Target: a 2Fe-2S ferredoxin from Alphaproteobacteria.

Target sequence: MKIFAKDRDGKEIEIEGRDGWTIMEMLREAGLPITAECGGACACATCHVYIDPEWVEKLTPASDMEVDMLDMALAVEPNSRLSCQLTCSEELDGIKVTLAPE

Starting antibody Fv: VH: QVQLVQSGAEVKKPGSSVKVSCKASGYISIVLFINWVRQAPGQGLEWMGWILMAKGKTYYNPKFKGRVTITADKSTSTAYMELSSLRSEDTAVYYCARRDGFGPLDYWGQGTTVTVSS VL: DIVMTQSPDSLAVSLGERATINCRSSQSLLDGAGHYVLEWYQQKPGQPPKLLIYKASYRFSGVPDRFSGSGSGTDFTLTISSLQAEDVAVYYCFHSYKKPGTFGGGTKVEIK

Structure prediction before any mutation:
């Protein structure tokens, strides 16, 4: 499956996603500045992404824990998600994400 | 070693308030939640609420109808739970437990017995 | 609120035999990372609860291999493959998927 990512400078990159891997892991392997795991949880601003509006309704809803963790991030918007909480699958082929500010 | 140490047992009269402390030591993350859980004698576990230590954000189980207040002192890594308008059915052991980010309640305090009696 | 229903309420098992505890949630506990936000806790008399299993199936550090968790969707199981004397306790399932977090009613395990 394919992931279309826009970094904080506005550069677009196409990433080949692996089924069962998180979007965060794929962004990190592609060299984007995404924080690694911290203490068994991923909950930092660099994991924060914006989901393109056409994709928002196709995602598993954020858990209350994800929402509470997002409150620690900057520039939270209605389409904000933590990329460690999004798993690659065929249903997400072509998903568009943008790295949020740190 | 991660450790949660709670304040000592309390005996209270109905209508008063109790404030229990929970001091966290060892590894302290920036995404640390301190949860409060109580257990009445012979009963199961009841989740009361939490505080996110870094930000002071709280959530309270609506079952307590605003009688619970959870606060934190970041300089001492200590959380506090205050239960007001005490009733005899508030007699219980009160536990604090930590959650690190998306993790489980991995470390628990020793418990604080609160007895509400005339 | 998500209701957590444990069965049985109590269970008597011979030493060395398998103990099976069930927990059912009133809705799915699957998060966006593909994990079930479900934990199992053990509580011995006079002690605080101790974490055994998280994410439905991951054994916490220091927990003996005889403890295992399984399940998906809304149906979860804690298995003690060979019951030991020190496993006499009450076992609770718990979720924090939605607020408020809720515990199951508990399952008391005894030696037959």
């Amino acid at each position: 499956m394919k992931i279309f990512a826009k970094d904080r400078d506005g550069k677009e990159i196409e990433i080949e996603g692996r089924d069962g891997w998180t979007i965060m892991e794929m962004l990190r392997e592609a060299g984007l500045p995404i924080t690694a795991e911290c203490g068994g949880a991923c909950a930092c601003a660099t994991c924060h992404v914006y989901i393109d509006p056409e994709w928002v309704e196709k995602l598993t809803p954020a858990s209350d824990m994800e929402v509470d963790m997002l409150d620690m991030a900057l520039a939270v918007e209605p389409n904000s998600r933590l990329s460690c909480q999004l798993t690659c699958s065929e249903e997400l082929d072509g998903i568009k994400v943008t790295l949020a500010p740190e | 070693q991660v450790q949660l140490v709670q304040s000592g047992a309390e005996v209270k009269k109905p209508g008063s308030s109790v404030k229990v402390s929970c001091k966290a030591s060892g590894y302290i993350s920036i995404v640390l939640f301190i949860n409060w859980v109580r257990q009445a004698p012979g009963q199961g576990l009841e989740w009361m609420g939490w505080i996110l230590m870094a930000k002071g954000k709280t959530y309270y189980n609506p079952k307590f109808k605003g009688r619970v207040t959870i606060t934190a002192d970041k300089s001492t890594s200590t959380a506090y739970m205050e239960l007001s308008s005490l009733r005899s059915e508030d007699t219980a052991v009160y536990y604090c437990a930590r959650r690190d980010g998306f993790g489980p309640l991995d470390y628990w305090g020793q418990g604080t017995t609160v007895t509400v009696s005339s | 609120d998500i209701v957590m229903t444990q069965s049985p309420d109590s269970l008597a098992v011979s030493l060395g035999e398998r103990a099976t505890i069930n927990c059912r949630s009133s809705q799915s506990l699957l998060d966006g990372a593909g994990h079930y936000v479900l934990e199992w806790y053990q509580q011995k008399p006079g002690q605080p609860p101790k974490l055994l299993i998280y994410k439905a199936s991951y054994r916490f550090s220091g927990v003996p291999d005889r403890f295992s968790g399984s399940g998906s969707g809304t149906d979860f199981t804690l298995t003690i493959s060979s019951l030991q004397a020190e496993d006499v306790a009450v076992y609770y399932c718990f979720h924090s998927y939605k607020k408020p977090g809720t515990f199951g009613g508990g399952t008391k395990v005894e030696i037959k």

All structures and outcomes here were predicted by computation, and none was measured in an experiment.

## Variant 1

Looked at heavy Val31Met/Asp100Ser with light Ala33Thr (numbered sequentially along each chain). Predicted call: greatly reduced binding. In the starting design, heavy Val31 lay against target Met69, heavy Asp100 grazed target Gly39, and the backbone of light Ala33 hydrogen-bonded to target Gln85 and Thr87. The variant could not be placed reliably on the target, so the cause stayed open. The starting sequence remained the working design.

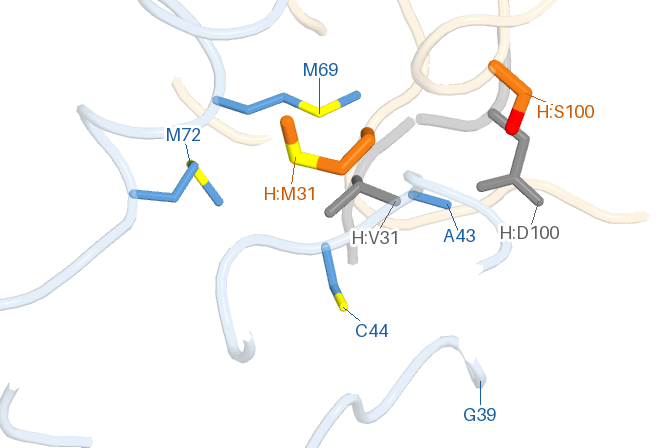
Heavy Val31Met/Asp100Ser, with old side chains in gray, new ones in orange, and target residues including Gly39, Met69 and Met72 in blue. Here and below, any dashes link polar atoms that lie close in one sampled model; the text goes by what most predictions agree on, which may be fewer bonds.

## Variant 2

With heavy Gly101Ser/Phe102Pro and light Tyr97Phe in the binder, affinity was predicted to fall. Heavy Phe102 in CDR-H3 had covered a broad patch around target Met65, Glu66 and Met69, while light Tyr97 rested on target Ser63. No dependable pose emerged. Proline may have cost packing and constrained the loop, but it was not tested alone. The mutations were dropped.

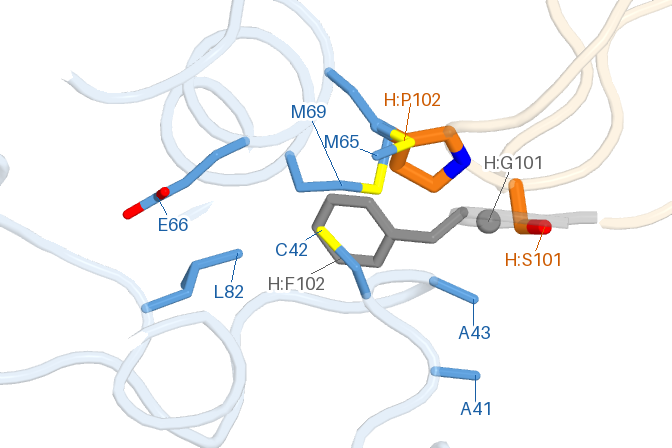
Heavy Gly101Ser/Phe102Pro near target Ala41, Met65, Glu66 and Met69.

## Variant 3

There was reason to expect that light Ala33Val/Gly34Ala/Ser96Thr made binding weaker. Light Ala33 and Gly34 in CDR-L1 had sat beside target Thr87, and light Ser96 just reached target Met65. Each mutation added bulk, so crowding was plausible, though the pose was too uncertain to show it. None was kept.

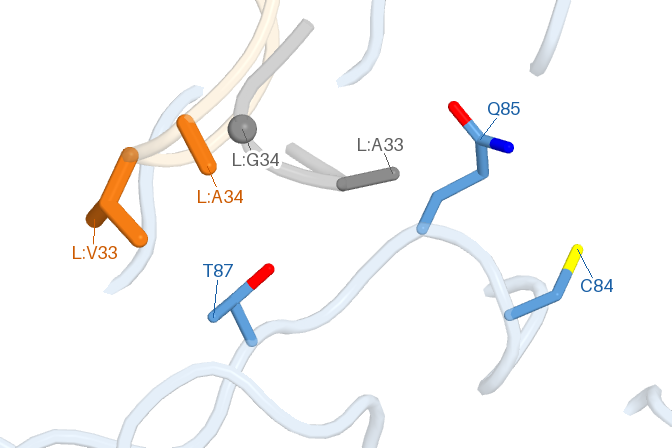
Light Ala33Val/Gly34Ala laid onto the earlier design's pose, beside target Cys84, Gln85 and Thr87.

## Variant 4

With heavy Asp100Glu, the binder ranked alongside the working design in predicted binding. The aspartate had only brushed target Gly39, and the longer glutamate found no steady partner, suggesting that neither acid contributed much directly. Heavy Ile30 gained packing against target Met72, with no evident benefit. Aspartate was retained.

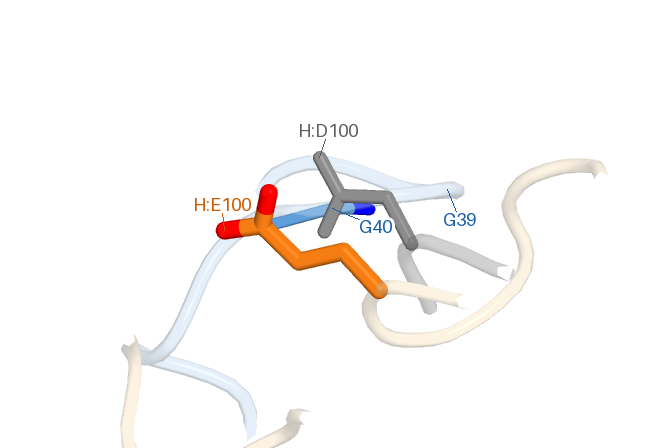
Heavy Asp100Glu near target Gly39 and Gly40.

## Variant 5

Flag on light Gly32Thr: predicted affinity loss. The glycine had hydrogen-bonded through its backbone to target Thr87. A branched side chain may have obstructed that close approach or disfavored the loop's shape, but there was no trustworthy pose to check. Glycine stayed.

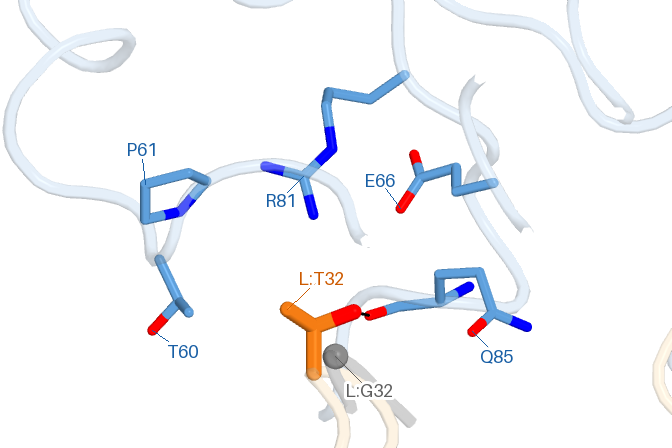
Light Gly32Thr with target Thr60, Pro61, Glu66, Arg81 and Gln85.

## Variant 6

From what the model said, heavy Ile30Thr/Val31Tyr with light Gly34Asn likely enhanced binding. Where heavy Val31 in CDR-H1 had packed only against target Met69, tyrosine spanned from the helical Met69 and Met72 to the target's Ala43, Cys44 and Ala45 loop. Light Asn34 settled against target Thr87, and heavy Phe102 gained a backbone hydrogen bond with target Cys42. Heavy position 30 still only skimmed target Met72.

The ring's reach seemed the likeliest explanation, although this variant could not separate the mutations. All three entered the working design.

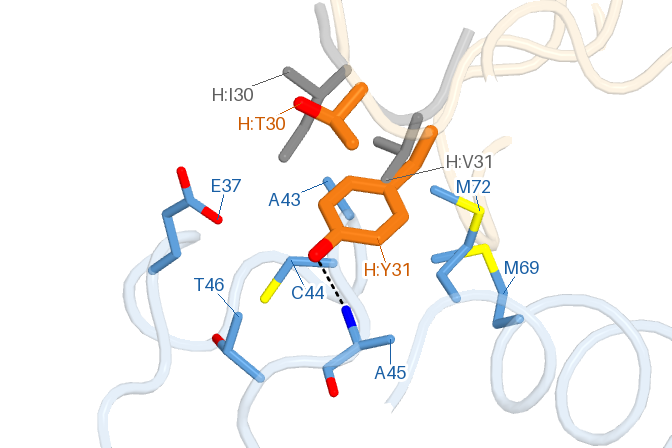
Heavy Ile30Thr/Val31Tyr with target Ala43, Cys44, Ala45, Met69 and Met72.

## Variant 7

Looked next at heavy Phe33Met/Gly101Asp/Phe102Thr. Predicted call: sharply reduced binding. Both phenylalanines had leaned on target Met69, with heavy Phe102 also covering target Met65. Removing the rings and adding a charge near those methionines may have spoiled a hydrophobic patch, though no reliable complex was obtained. The set was discarded.

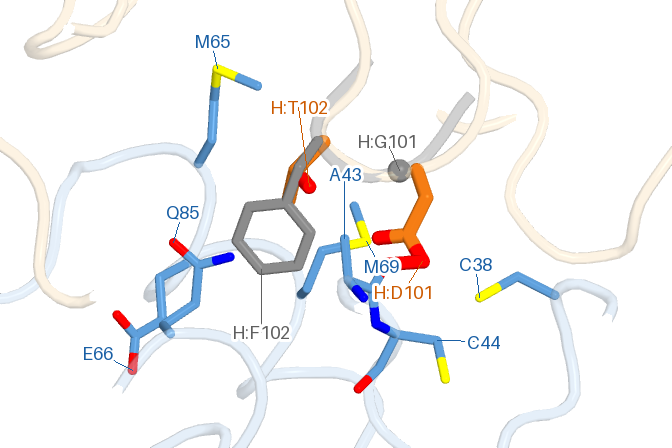
Heavy Gly101Asp/Phe102Thr near target Ala43, Met65, Glu66 and Met69.

## Variant 8

If the binder carried heavy Lys57Tyr, its affinity was expected to fall steeply. This CDR-H2 lysine had formed salt bridges with Asp68 and Asp71 on the target helix, which neutral tyrosine could not replace. The new pose was uncertain, but so large an effect from a single mutation suggested that the charge pairing mattered. Lysine stayed.

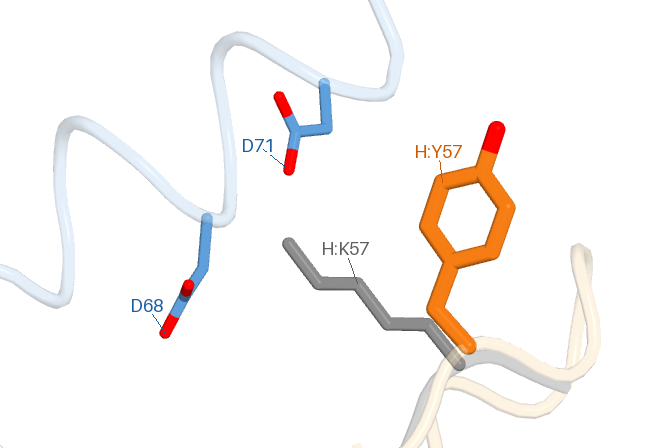
Heavy Lys57Tyr beside target Asp68 and Asp71.

## Variant 9

There was reason to expect much weaker binding from heavy Tyr31Leu/Gly103Tyr with light Asp31Glu. Leucine lacked the reach of heavy Tyr31, and a large ring replaced heavy Gly103, which had lain at the edge of target Cys42 and Met65. Light Asp31 had only grazed target Gln85. Without a credible pose, lost packing could not be distinguished from crowding. Nothing was carried forward.

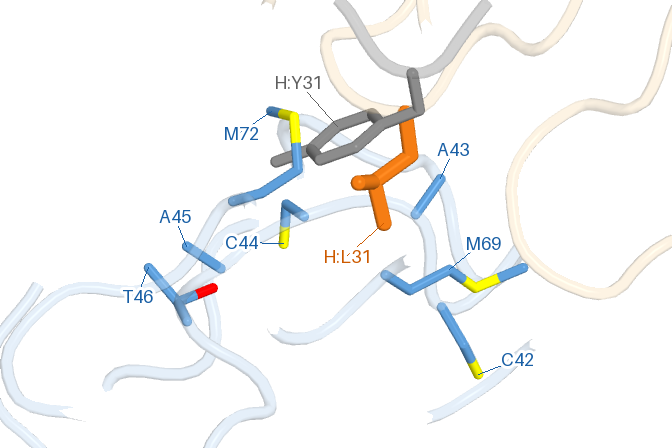
Heavy Tyr31Leu with target Ala43, Cys44, Ala45, Met69 and Met72.

## Variant 10

With heavy Tyr31Ile/Gly103Ser and light Asn34Gly, predicted binding ranked far below that of the working design. The mutations removed the ring spanning the target's loop and helix, took away the side chain resting on target Thr87, and added one near target Met65. Any of these could have contributed, as the variant found no convincing placement. It was set aside.

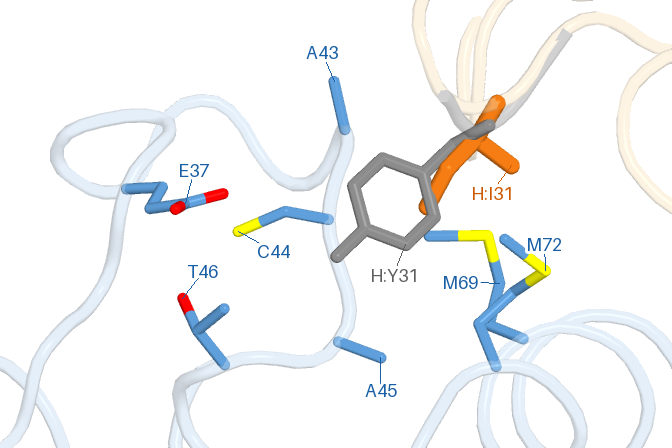
Heavy Tyr31Ile near target Glu37, Cys44, Thr46, Met69 and Met72.

## Variant 11

Flag on heavy Tyr31Ile alone: predicted affinity loss. Isoleucine still packed against target Met69 and Met72 but gave up Ala43, Cys44 and Ala45. Hydrophobic contact with the helix thus appeared to be only part of the tyrosine's value, and tyrosine was kept. The loss was milder than in variant 10, implying that heavy Gly103Ser, light Asn34Gly or both had done further harm there.

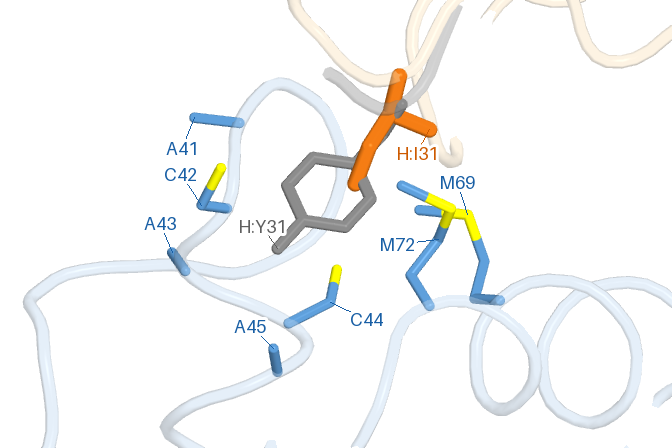
Heavy Tyr31Ile with target Ala41 through Ala45, Met69 and Met72.

## Variant 12

According to the model, heavy Ala54Thr/Lys57Arg/Gly101Arg likely diminished binding by a wide margin. Arginine preserved the charge that had faced target Asp68 and Asp71. However, heavy Ala54 had sat against target Met72, and heavy Gly101 near target Cys42, Ala43 and Met69, where larger polar residues might fit poorly. The pose was too doubtful to assign blame, and the working design stood.

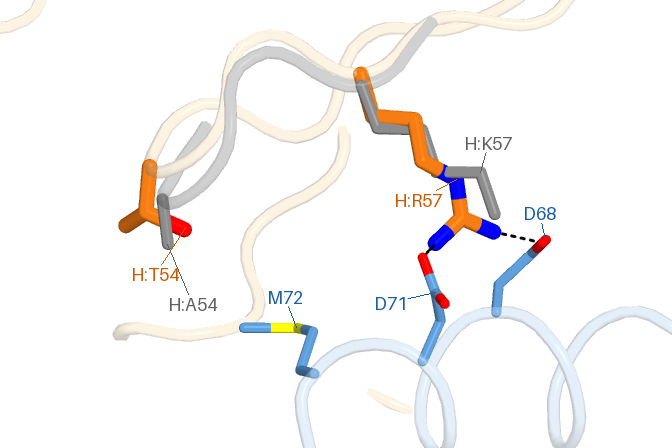
Heavy Ala54Thr/Lys57Arg beside target Asp68, Asp71 and Met72.

## Variant 13

Looked at heavy Phe102Met. Predicted call: enhanced binding. Methionine kept the backbone hydrogen bond to target Cys42 and the packing against Cys42, Met65, Glu66, Met69 and Gln85, losing only Leu82. Meanwhile, light Asp31 came to rest on target Gln85, and the light Gly32 backbone hydrogen-bonded to that same residue. The slimmer, flexible side chain may have filled the site while letting CDR-L1 settle closer. The mutation joined the working design.

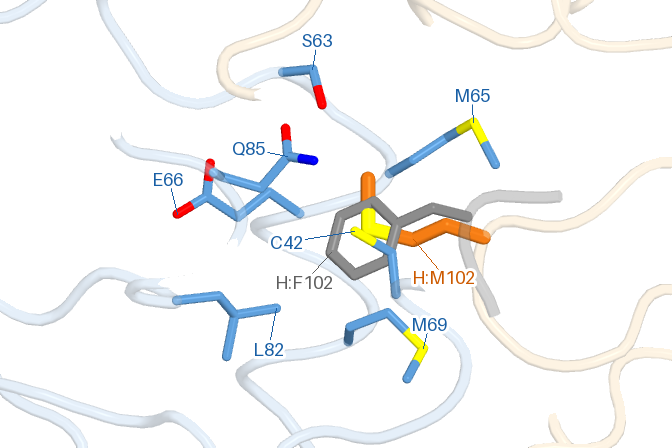
Heavy Phe102Met among target Cys42, Met65, Glu66, Met69, Leu82 and Gln85.

## Variant 14

With light Val37Ile/Tyr97Trp/Gly101Ala in the binder, affinity was predicted to rise. Light Ile37 packed against target Met65, which the shorter valine had scarcely reached. In CDR-L3, light Trp97 extended over target Ala62 as well as Ser63 and kept the backbone hydrogen bond with Asp64. Light position 101 had no steady contact before or after, and light Lys98 lost its packing against target Asp64.

Fuller coverage around the start of the target helix plausibly explained the gain, though no mutation was isolated. All three were adopted.

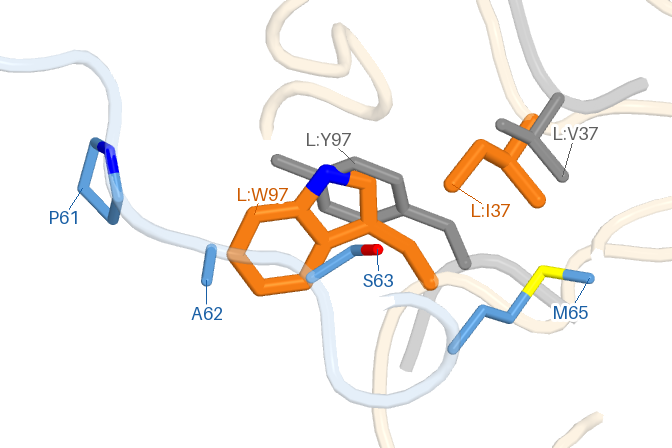
Light Val37Ile/Tyr97Trp with target Pro61, Ala62, Ser63 and Met65.

## Variant 15

There was reason to expect that heavy Tyr31Gly/Met102Phe with light Ala33Met made binding far weaker. Heavy Gly31 retained only a faint touch on target Ala43. Heavy Phe102 packed much as methionine had but lacked the backbone bond to target Cys42. Light Met33 lay against target Gln85, while light Asp31 and Gly32 lost their hydrogen bonds to it. Variants 11 and 13 suggested that both heavy mutations contributed. None of the three was kept.

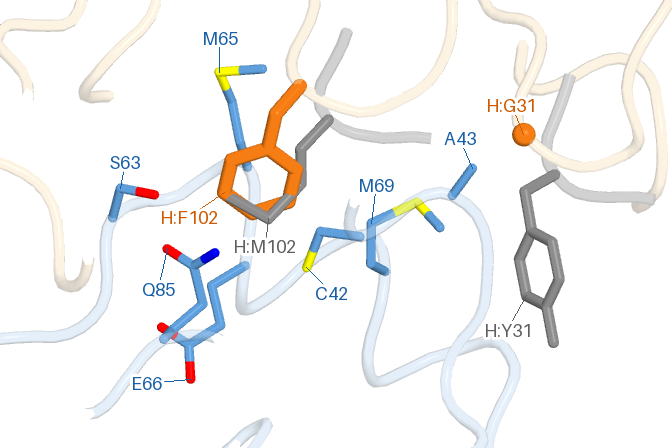
Heavy Tyr31Gly/Met102Phe with target Cys42, Ala43, Met65, Met69 and Gln85.

## Variant 16

With heavy Leu52Tyr/Gly101Ser and light Ser96Ala, the binder ranked below the working design in modelled affinity. Heavy Tyr52 and light Ala96 preserved contact with target Met72 and Met65, respectively, and heavy Ser101 now pressed on target Met69. The losses lay elsewhere: heavy Tyr31 and Phe33 no longer packed against target Ala43 and Asp68, respectively, and heavy Lys55 lost its hydrogen bond to the target Asp71 backbone. Added bulk may have displaced these neighbors. The variant was dropped.

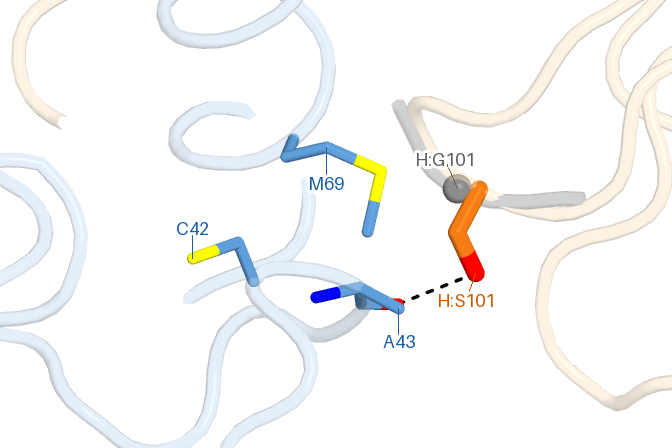
Heavy Gly101Ser near target Cys42, Ala43 and Met69.

## Variant 17

Flag on heavy Tyr31Ala with light Asn34Gly/Trp97Leu: predicted affinity loss. Heavy Ala31 held only target Met69, forfeiting the tyrosine's wider packing and its hydrogen bond to the target Ala45 backbone. Light Gly34 hardly met target Thr87, and light Leu97 no longer covered target Ala62. Heavy Lys57 regained a salt bridge with target Asp68, apparently too little to offset the smaller side chains. The working design was unchanged.

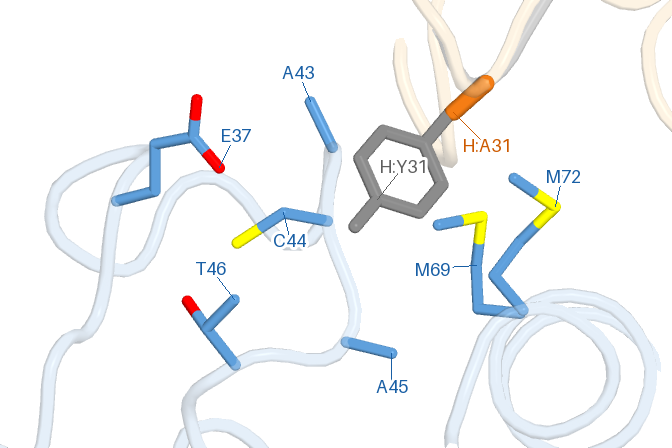
Heavy Tyr31Ala with target Ala43, Cys44, Ala45, Met69 and Met72.

## Variant 18

From what the model said, light Trp97Asp likely diminished binding. Aspartate hydrogen-bonded to target Ser63, but the ring's packing vanished and the backbone bond moved from target Asp64 to Met65. CDR-L1 also lost contacts with target Met65, Gln85 and Thr87, although heavy Lys57 again paired with target Asp68. A small acid seemed a poor substitute for a broad ring beside this acidic helix. Tryptophan stayed.

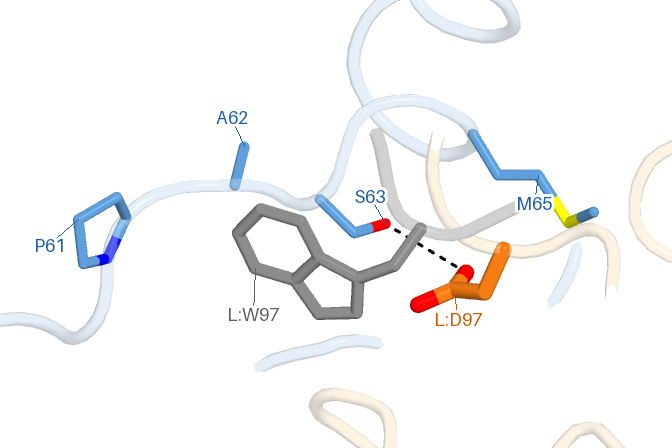
Light Trp97Asp with target Pro61, Ala62, Ser63 and Met65.

## The best design

Variant 14 was the best overall. It carried heavy Ile30Thr/Val31Tyr/Phe102Met and light Gly34Asn/Val37Ile/Tyr97Trp/Gly101Ala, and ranked far above the start in predicted binding, with moderate confidence in the modelled interface.

Final sequence: VH: QVQLVQSGAEVKKPGSSVKVSCKASGYISTYLFINWVRQAPGQGLEWMGWILMAKGKTYYNPKFKGRVTITADKSTSTAYMELSSLRSEDTAVYYCARRDGMGPLDYWGQGTTVTVSS VL: DIVMTQSPDSLAVSLGERATINCRSSQSLLDGANHYILEWYQQKPGQPPKLLIYKASYRFSGVPDRFSGSGSGTDFTLTISSLQAEDVAVYYCFHSWKKPATFGGGTKVEIK

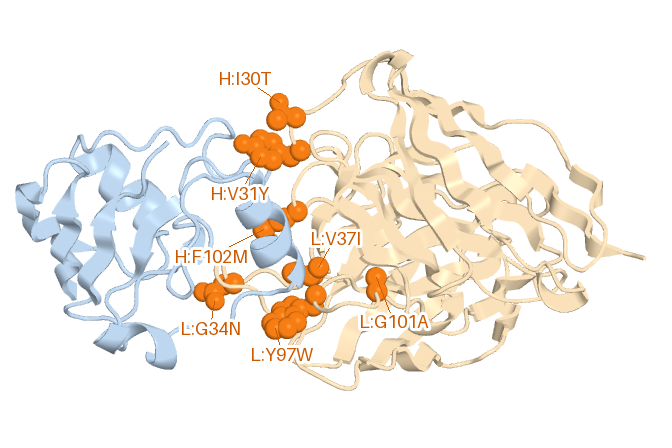
The whole final complex, with the target in pale blue, the binder in pale orange, and side chains that differ from the start as orange spheres.

## What the target wanted

The predictions favored nonpolar cover for the target helix's Met65, Met69 and Met72, extended onto the neighboring loops. Single mutations gave the clearest support: tyrosine over isoleucine at heavy 31, reaching target Ala43 through Ala45; flexible methionine over phenylalanine at heavy 102; and tryptophan over aspartate at light 97, covering target Ala62 and Ser63. Heavy Phe33, Leu52 and Ala54 and light Ile37 also packed against the methionines, but were only changed in combination.

Around that core, the favored design met the target's acids with lysines, heavy Lys57 at target Asp71 and the untested light Lys99 at target Asp68. Light Asp31, Gly32 and Asn34 held target Gln85 and Thr87, with the glycine bonding through its backbone.

The predictions argued against shrinking heavy Tyr31 or light Trp97, trading heavy Lys57 for a neutral ring, or putting a branched residue at light Gly32. Every variant that replaced heavy Gly101 or Gly103 also fared worse, always alongside other mutations, so glycine remained the cautious choice at both.